# Nanobody variants against a STAS domain-containing protein

The target is a STAS domain-containing protein.

Target sequence: MADALRWRQDDGALRLEGDLDRNTLLPLWQQREALLNDSSVLDVGQVARVDSSGLALLVHFYHQQEQRGKPLAIIGASDRLRTLIQLYNLSEIIPVRPAD

Starting nanobody, numbered sequentially along the chain: EVQLLESGGGEVQPGGSLRLSCAASGFTVSDSYMSWYRQAPGKQREWVSTIFFFDLKGYAESVKGRFTISRDNAKNTLYLQMSSLRAEDTAVYYCAALLLIGGRPPPPPPGGGFYWGQGTLVTVKP

All structures and binding effects here are computed estimates that await experimental confirmation.

## Trial 1: Phe52Glu

In the starting design, the first incumbent, CDR2 residue Phe52 rests against target Leu25, Ser53 and Ala56. Phe52Glu likely makes the nanobody a looser binder and is dropped. The variant has no reliable pose, perhaps because a carboxylate is costly to bury on this largely nonpolar patch.

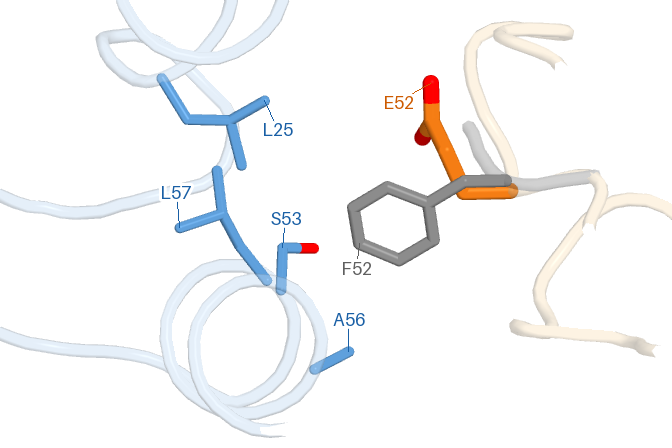
Phe52Glu overlaid on the incumbent's pose, with the old side chain gray, the new one orange and target Leu25, Ser53, Ala56 and Leu57 blue. Here and below, any dashes link polar atoms that lie close in one sampled model; the text goes by what most predictions agree on, which may be fewer bonds.

## Trial 2: Tyr33Arg

Tyr33 in CDR1 lies against target Ala56 and His60 and hydrogen-bonds to the histidine. The model suggests that Tyr33Arg leaves affinity lower than before, so tyrosine stays. No clear binding mode emerges. Arginine can donate hydrogen bonds, but its flexible, charged chain probably cannot replace the ring's packing.

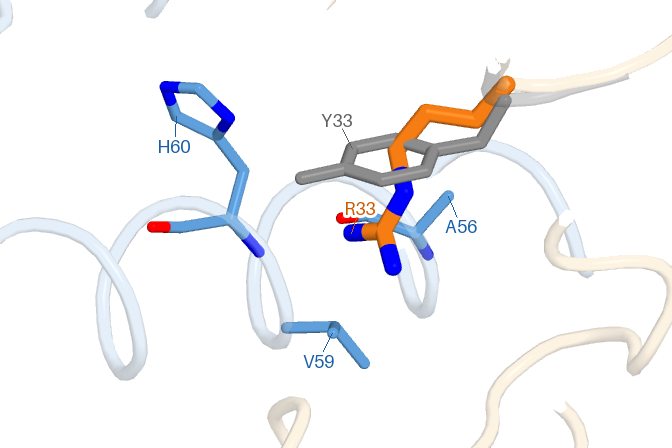
Tyr33Arg overlaid on the incumbent's pose, beside target Ala56, Val59 and His60.

## Trial 3: Phe53Val

Phe53 in CDR2 contacts the target's Ser53. With Phe53Val, the nanobody is predicted to bind far more readily, and this variant becomes the incumbent. Valine settles against target Arg22 and Leu25. Elsewhere, binder Lys57 loses a backbone hydrogen bond to target Arg32, and binder Lys64 no longer sits near the like charge of target Arg68. The smaller side chain may let the loop seat more comfortably.

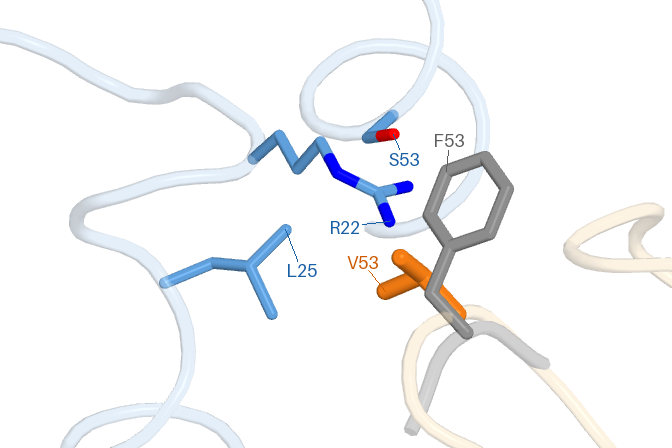
Phe53Val with target Arg22, Leu25 and Ser53.

## Trial 4: Val53Leu

This edit lengthens the valine that meets target Arg22 and Leu25. If the binder takes on Val53Leu, its engagement will likely be about the same, and valine is retained. Leucine only grazes those residues and target Ser53, while binder Phe54 loses its contact with Arg22. The position seems to tolerate either aliphatic side chain better than phenylalanine.

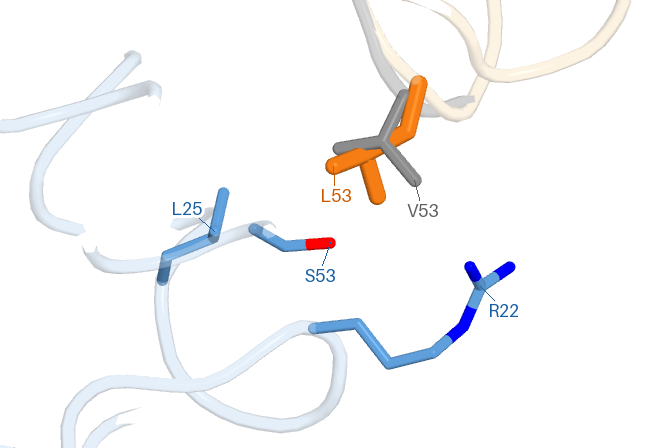
Val53Leu with target Arg22, Leu25 and Ser53.

## Trial 5: Phe114Leu

In the incumbent, Phe114 of CDR3 leans on target Val59 and Ile93. In the Phe114Leu variant, predicted recognition of the target is poorer, so the edit is set aside. Leucine just brushes Ile93, which suggests that hydrophobicity without the ring's reach is insufficient.

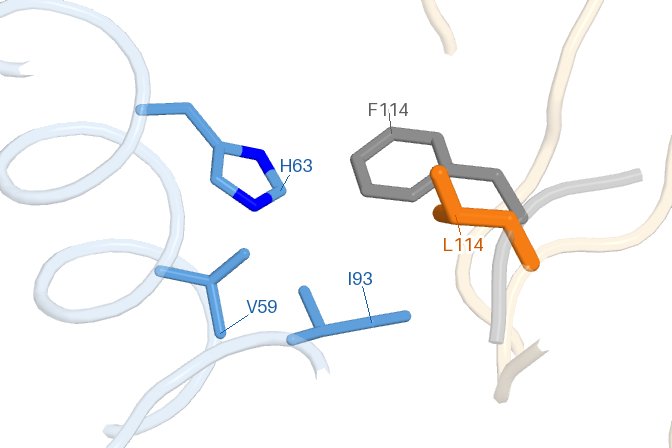
Phe114Leu with target Val59, His60's neighbour along the helix His63, and Ile93.

## Trial 6: Tyr33Gln

Binder Tyr33 supplies packing against target Ala56 and His60, plus a hydrogen bond to the latter. With Tyr33Gln, modelled binding gets much worse, and the incumbent stands. The pose is uncertain, but a neutral polar group appears unable to stand in for the aromatic ring.

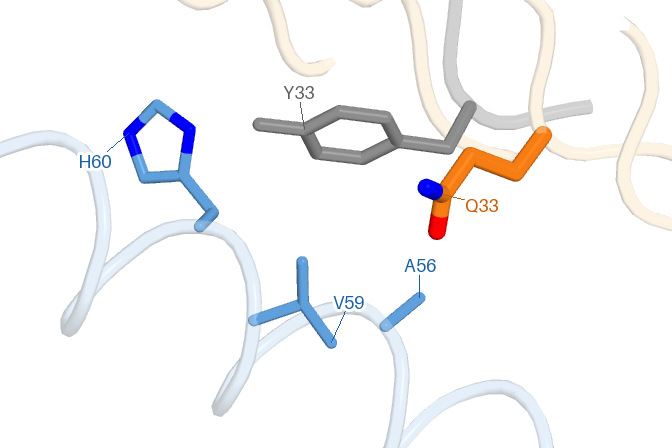
Tyr33Gln with target Ala56, Val59 and His60.

## Trial 7: Arg104Phe and Gly112Asp

In CDR3, Arg104 has no lasting target contact and Gly112 skims target Ile93. Together, Arg104Phe and Gly112Asp likely make a far looser binder, and neither is kept. The variant cannot be placed with confidence. Aspartate may restrict the loop or bring charge to a nonpolar spot, but the two edits' effects cannot be separated.

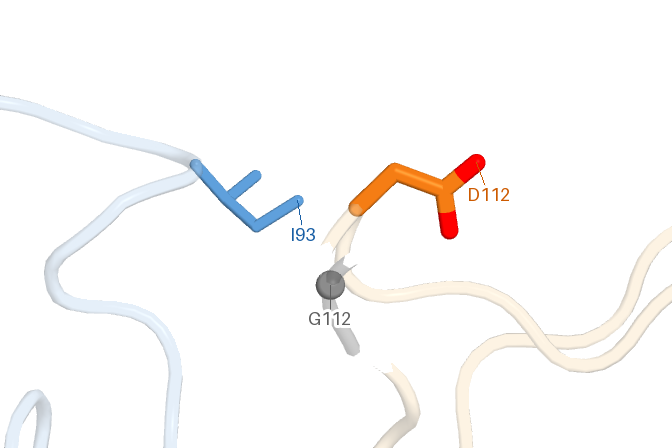
Gly112Asp overlaid on the incumbent's pose, beside target Ile93.

## Trial 8: Phe54Asp

Phe54 in CDR2 lies against target Arg22. The model suggests that Phe54Asp leaves affinity far lower, so phenylalanine remains. Although aspartate could in principle pair with arginine, no dependable pose results. A broad ring against the arginine side chain may be worth more here than an opposite charge.

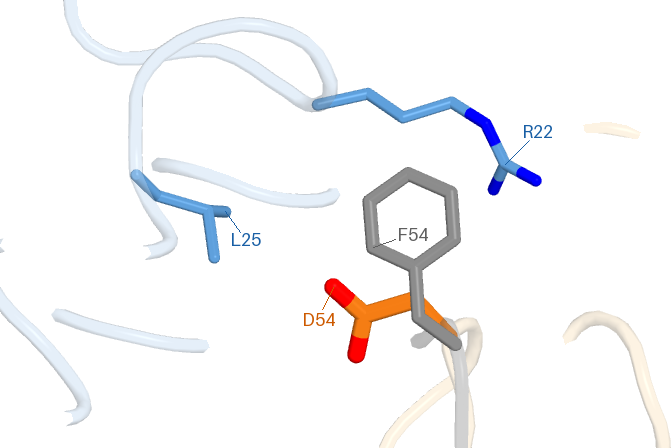
Phe54Asp overlaid on the incumbent's pose, beside target Arg22 and Leu25.

## Trial 9: Lys57Arg and Gly102Leu

Lys57 in CDR2 lightly touches target Trp29 and Arg32, while Gly102 in CDR3 has no consistent partner. Carrying Lys57Arg and Gly102Leu, the nanobody is expected to bind more readily, and both edits enter the incumbent.

Arg57 keeps the same faint contacts, whereas Leu102 nestles against target Leu87 and Tyr88. Other CDR3 contacts shift: target Asn89 gains a backbone hydrogen bond with binder Arg104 and meets binder Pro106 instead of Pro108, and binder Phe114 leaves target Val59. The added leucine packing is a plausible cause, though neither edit is tested alone.

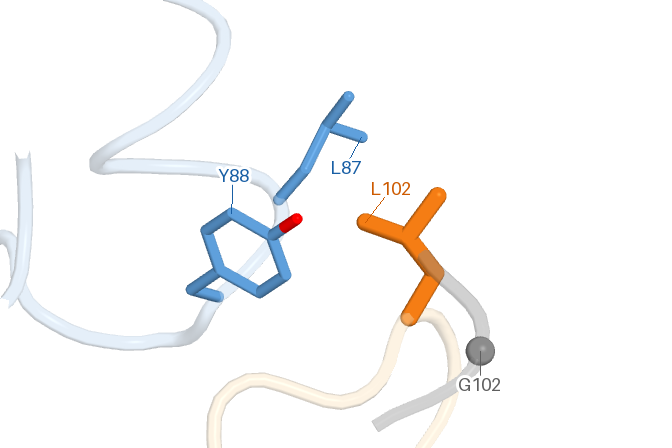
Gly102Leu with target Leu87 and Tyr88, the earlier binder overlaid on the variant's pose.

## Trial 10: Gly58Tyr and Leu100Met

Gly58 in CDR2 grazes target Trp29 and Arg32, and Leu100 in CDR3 sits among target Ser52, Leu55, Ala56, Tyr88 and Leu90. If the binder takes on Gly58Tyr and Leu100Met, engagement will likely be severely impaired, so both are dropped. No trustworthy pose is found. Tyrosine may crowd the interface, methionine may fit the leucine's pocket poorly, or both.

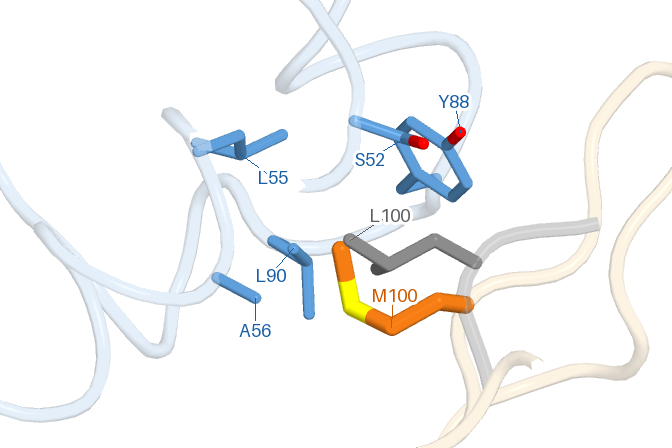
Leu100Met with target Ser52, Leu55, Ala56, Tyr88 and Leu90.

## Trial 11: Leu56Val

Leu56 in CDR2 presses against target Leu26 and Trp29. In the Leu56Val variant, computed recognition is much poorer, and leucine stays. The bound arrangement is unresolved. Valine is shorter and branches nearer the backbone, so it may fail to span the two target residues.

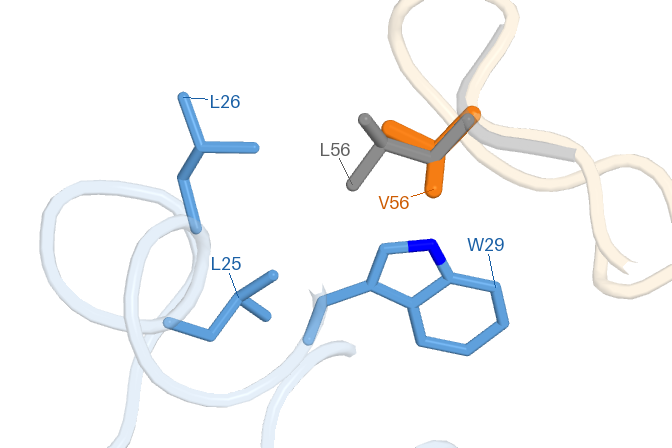
Leu56Val overlaid on the incumbent's pose, beside target Leu25, Leu26 and Trp29.

## Trial 12: Gly58Ile and Pro106Gln

Binder Gly58 makes glancing contact with target Trp29 and Arg32, and Pro106 in CDR3 rests on target Asn89. With Gly58Ile and Pro106Gln, predicted binding gets far worse, leaving the incumbent unchanged. There is no reliable pose to inspect. Added bulk at position 58 or the loss of proline's rigidity could be responsible.

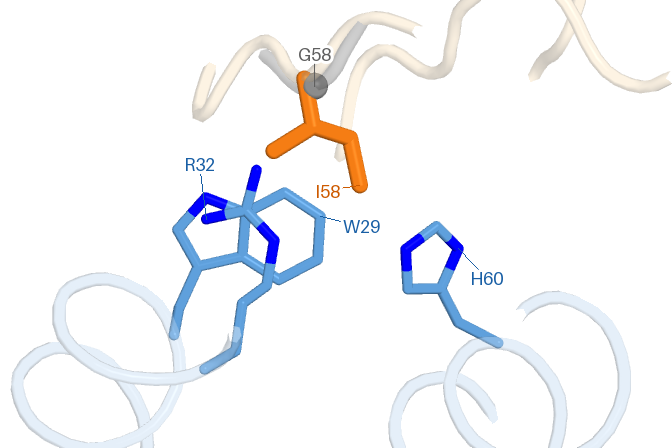
Gly58Ile overlaid on the incumbent's pose, beside target Trp29, Arg32 and His60.

## Trial 13: Phe114Glu

Binder Phe114 now lies against target His63. Phe114Glu likely makes a much looser binder than the incumbent and is discarded. No convincing complex is modelled. As with leucine here, losing the ring probably costs packing, and the charge may add a desolvation penalty.

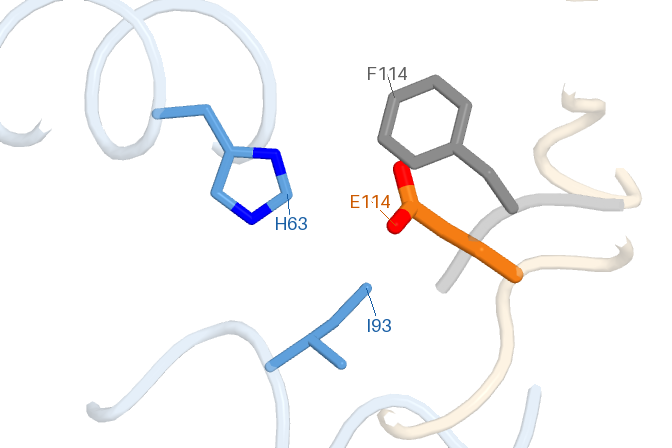
Phe114Glu with target His63 and Ile93.

## Trial 14: Val53Trp and Pro106Asn

Binder Val53 contacts target Arg22 and Leu25, and binder Pro106 contacts target Asn89. The model suggests that Val53Trp with Pro106Asn leaves affinity lower, so neither carries forward.

Tryptophan lies on target Ser52 and Ala56 instead, and asparagine scarcely reaches Asn89. Binder Pro108 picks up target Glu92, but the binder loses Asp31's salt bridge to target Arg22, Trp47's backbone hydrogen bond to target Gln67 and Phe52's contact with target Leu25. A bulky ring at position 53 may shift the binder, though the proline edit could also contribute.

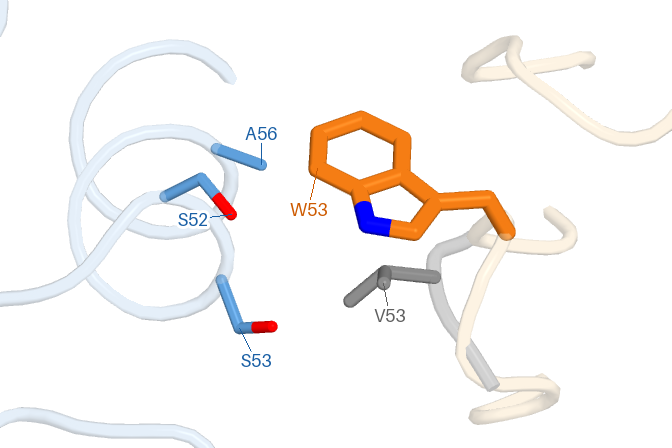
Val53Trp with target Ser52, Ser53 and Ala56, the earlier binder overlaid on the variant's pose.

## Trial 15: Phe52Trp

In the incumbent, Phe52 is surrounded by target Leu25, Trp29, Ser53, Ala56 and Leu57. With Phe52Trp, the nanobody is predicted to bind more readily and becomes the new incumbent. Tryptophan meets the same residues, so new partners do not explain the gain. Its larger ring may fill the site more completely.

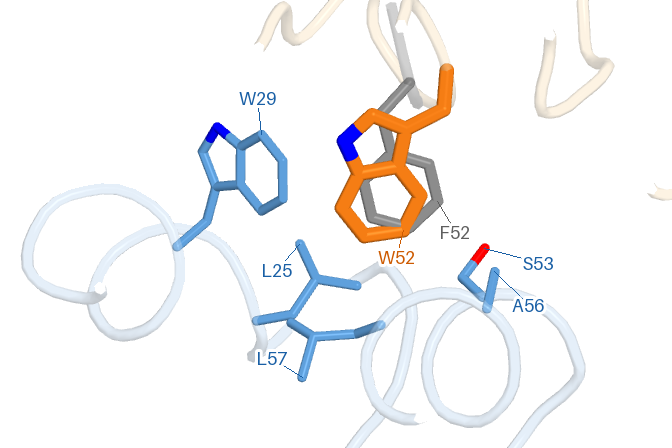
Phe52Trp with target Leu25, Trp29, Ser53, Ala56 and Leu57.

## Trial 16: Phe54Glu and Gly58Trp

In CDR2, Phe54 leans on target Arg22 and Gly58 skims target Trp29 and Arg32. If the binder takes on Phe54Glu and Gly58Trp, engagement will likely be greatly impaired, and the pair is rejected. The pose is uncertain. The result echoes earlier trials with an acid at position 54 or bulk at 58, and either could account for it.

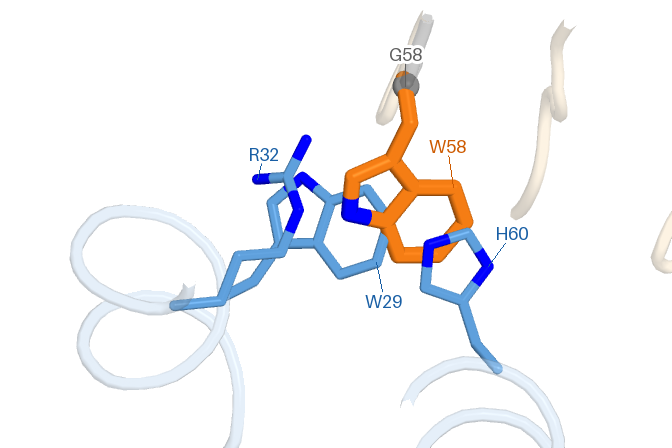
Gly58Trp overlaid on the incumbent's pose, beside target Trp29, Arg32 and His60.

## Trial 17: Leu56Phe

Binder Leu56 still bridges target Leu26 and Trp29. In the Leu56Phe variant, modelled recognition is far poorer, so the incumbent holds. The ring contacts target Leu25 and Leu26 but gives up Trp29. Binder Tyr33 also loses target Ala56, and binder Val53 loses target Leu25, suggesting that the extra bulk unsettles nearby packing.

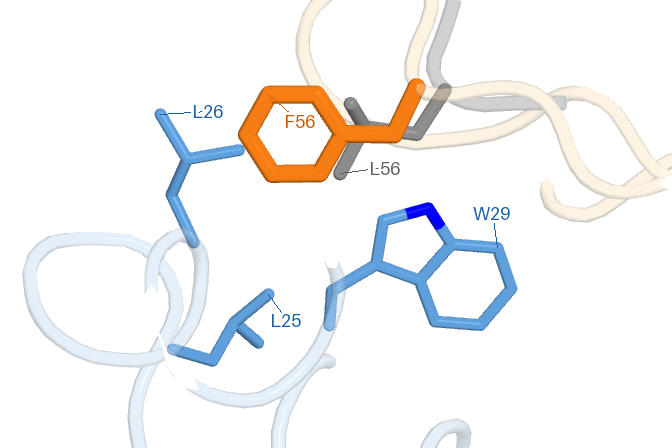
Leu56Phe with target Leu25, Leu26 and Trp29.

## Trial 18: Leu56Ala

This edit trims the same leucine, lying on target Leu26 and Trp29, to a methyl side chain. With Leu56Ala, computed binding gets much worse, and leucine is kept. Alanine hardly reaches either residue, and binder Val53 loses target Leu25. New backbone hydrogen bonds, from binder Arg45 to target Gln67 and binder Arg57 to target Trp29, apparently cannot repay the lost hydrophobic contact.

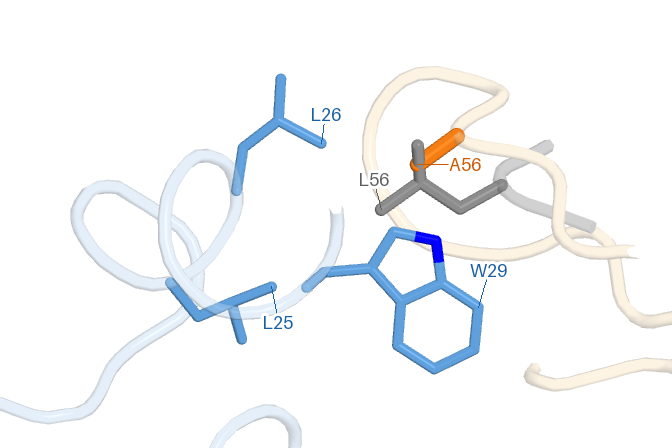
Leu56Ala with target Leu25, Leu26 and Trp29.

## Trial 19: Tyr33Ala

Binder Tyr33 retains its contacts with target Ala56 and His60, including the hydrogen bond. Tyr33Ala likely makes a far looser binder and is not adopted. No well-defined pose remains, presumably because alanine offers neither the ring nor the hydroxyl.

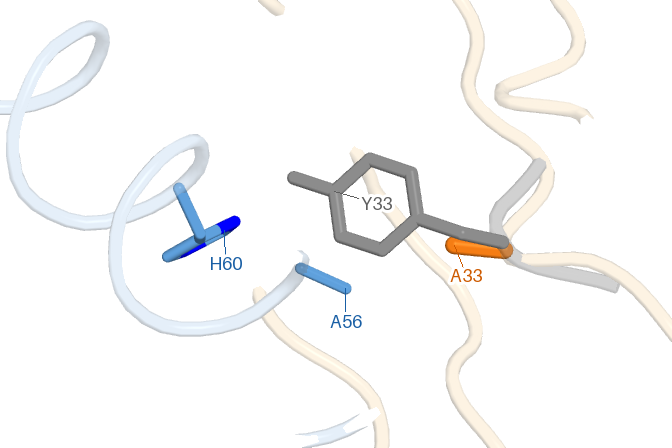
Tyr33Ala overlaid on the incumbent's pose, beside target Ala56 and His60.

## The final design and what the target wants

The best design overall carries Phe52Trp, Phe53Val, Lys57Arg and Gly102Leu. It has a confidently modelled interface and is predicted to bind far better than the start.

Final sequence: EVQLLESGGGEVQPGGSLRLSCAASGFTVSDSYMSWYRQAPGKQREWVSTIWVFDLRGYAESVKGRFTISRDNAKNTLYLQMSSLRAEDTAVYYCAALLLILGRPPPPPPGGGFYWGQGTLVTVKP

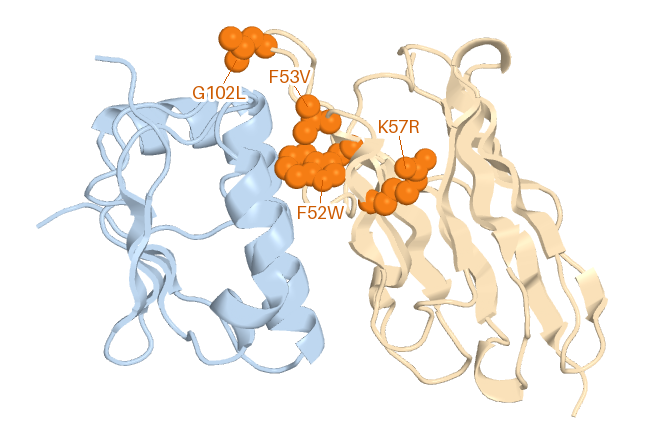
The final complex, with the target pale blue, the binder pale orange and side chains that differ from the start as orange spheres.

The predictions favor closely fitted hydrophobic and aromatic side chains across a mostly helical target surface. In CDR2, that means tryptophan at 52 among target Leu25, Trp29, Ala56 and Leu57, valine or leucine at 53, and phenylalanine at 54 against target Arg22. Binder position 56 favors leucine against target Leu26 and Trp29, with both smaller and larger replacements faring much worse.

In CDR1, they favor Tyr33, which offers target His60 both a ring and a hydrogen bond. In CDR3, the preferred design places Leu100 and Leu102 around target Tyr88, Pro106 on target Asn89 and the ring of Phe114 on target His63. Binder Trp47 and Leu98 also line the interface but are untested.

The predictions argue against replacing the aromatic residues at binder positions 33, 52, 54 and 114 with charged or smaller ones, and against a large ring at 53. Bulk at binder Gly58 also looks risky, although every such variant carries a second edit.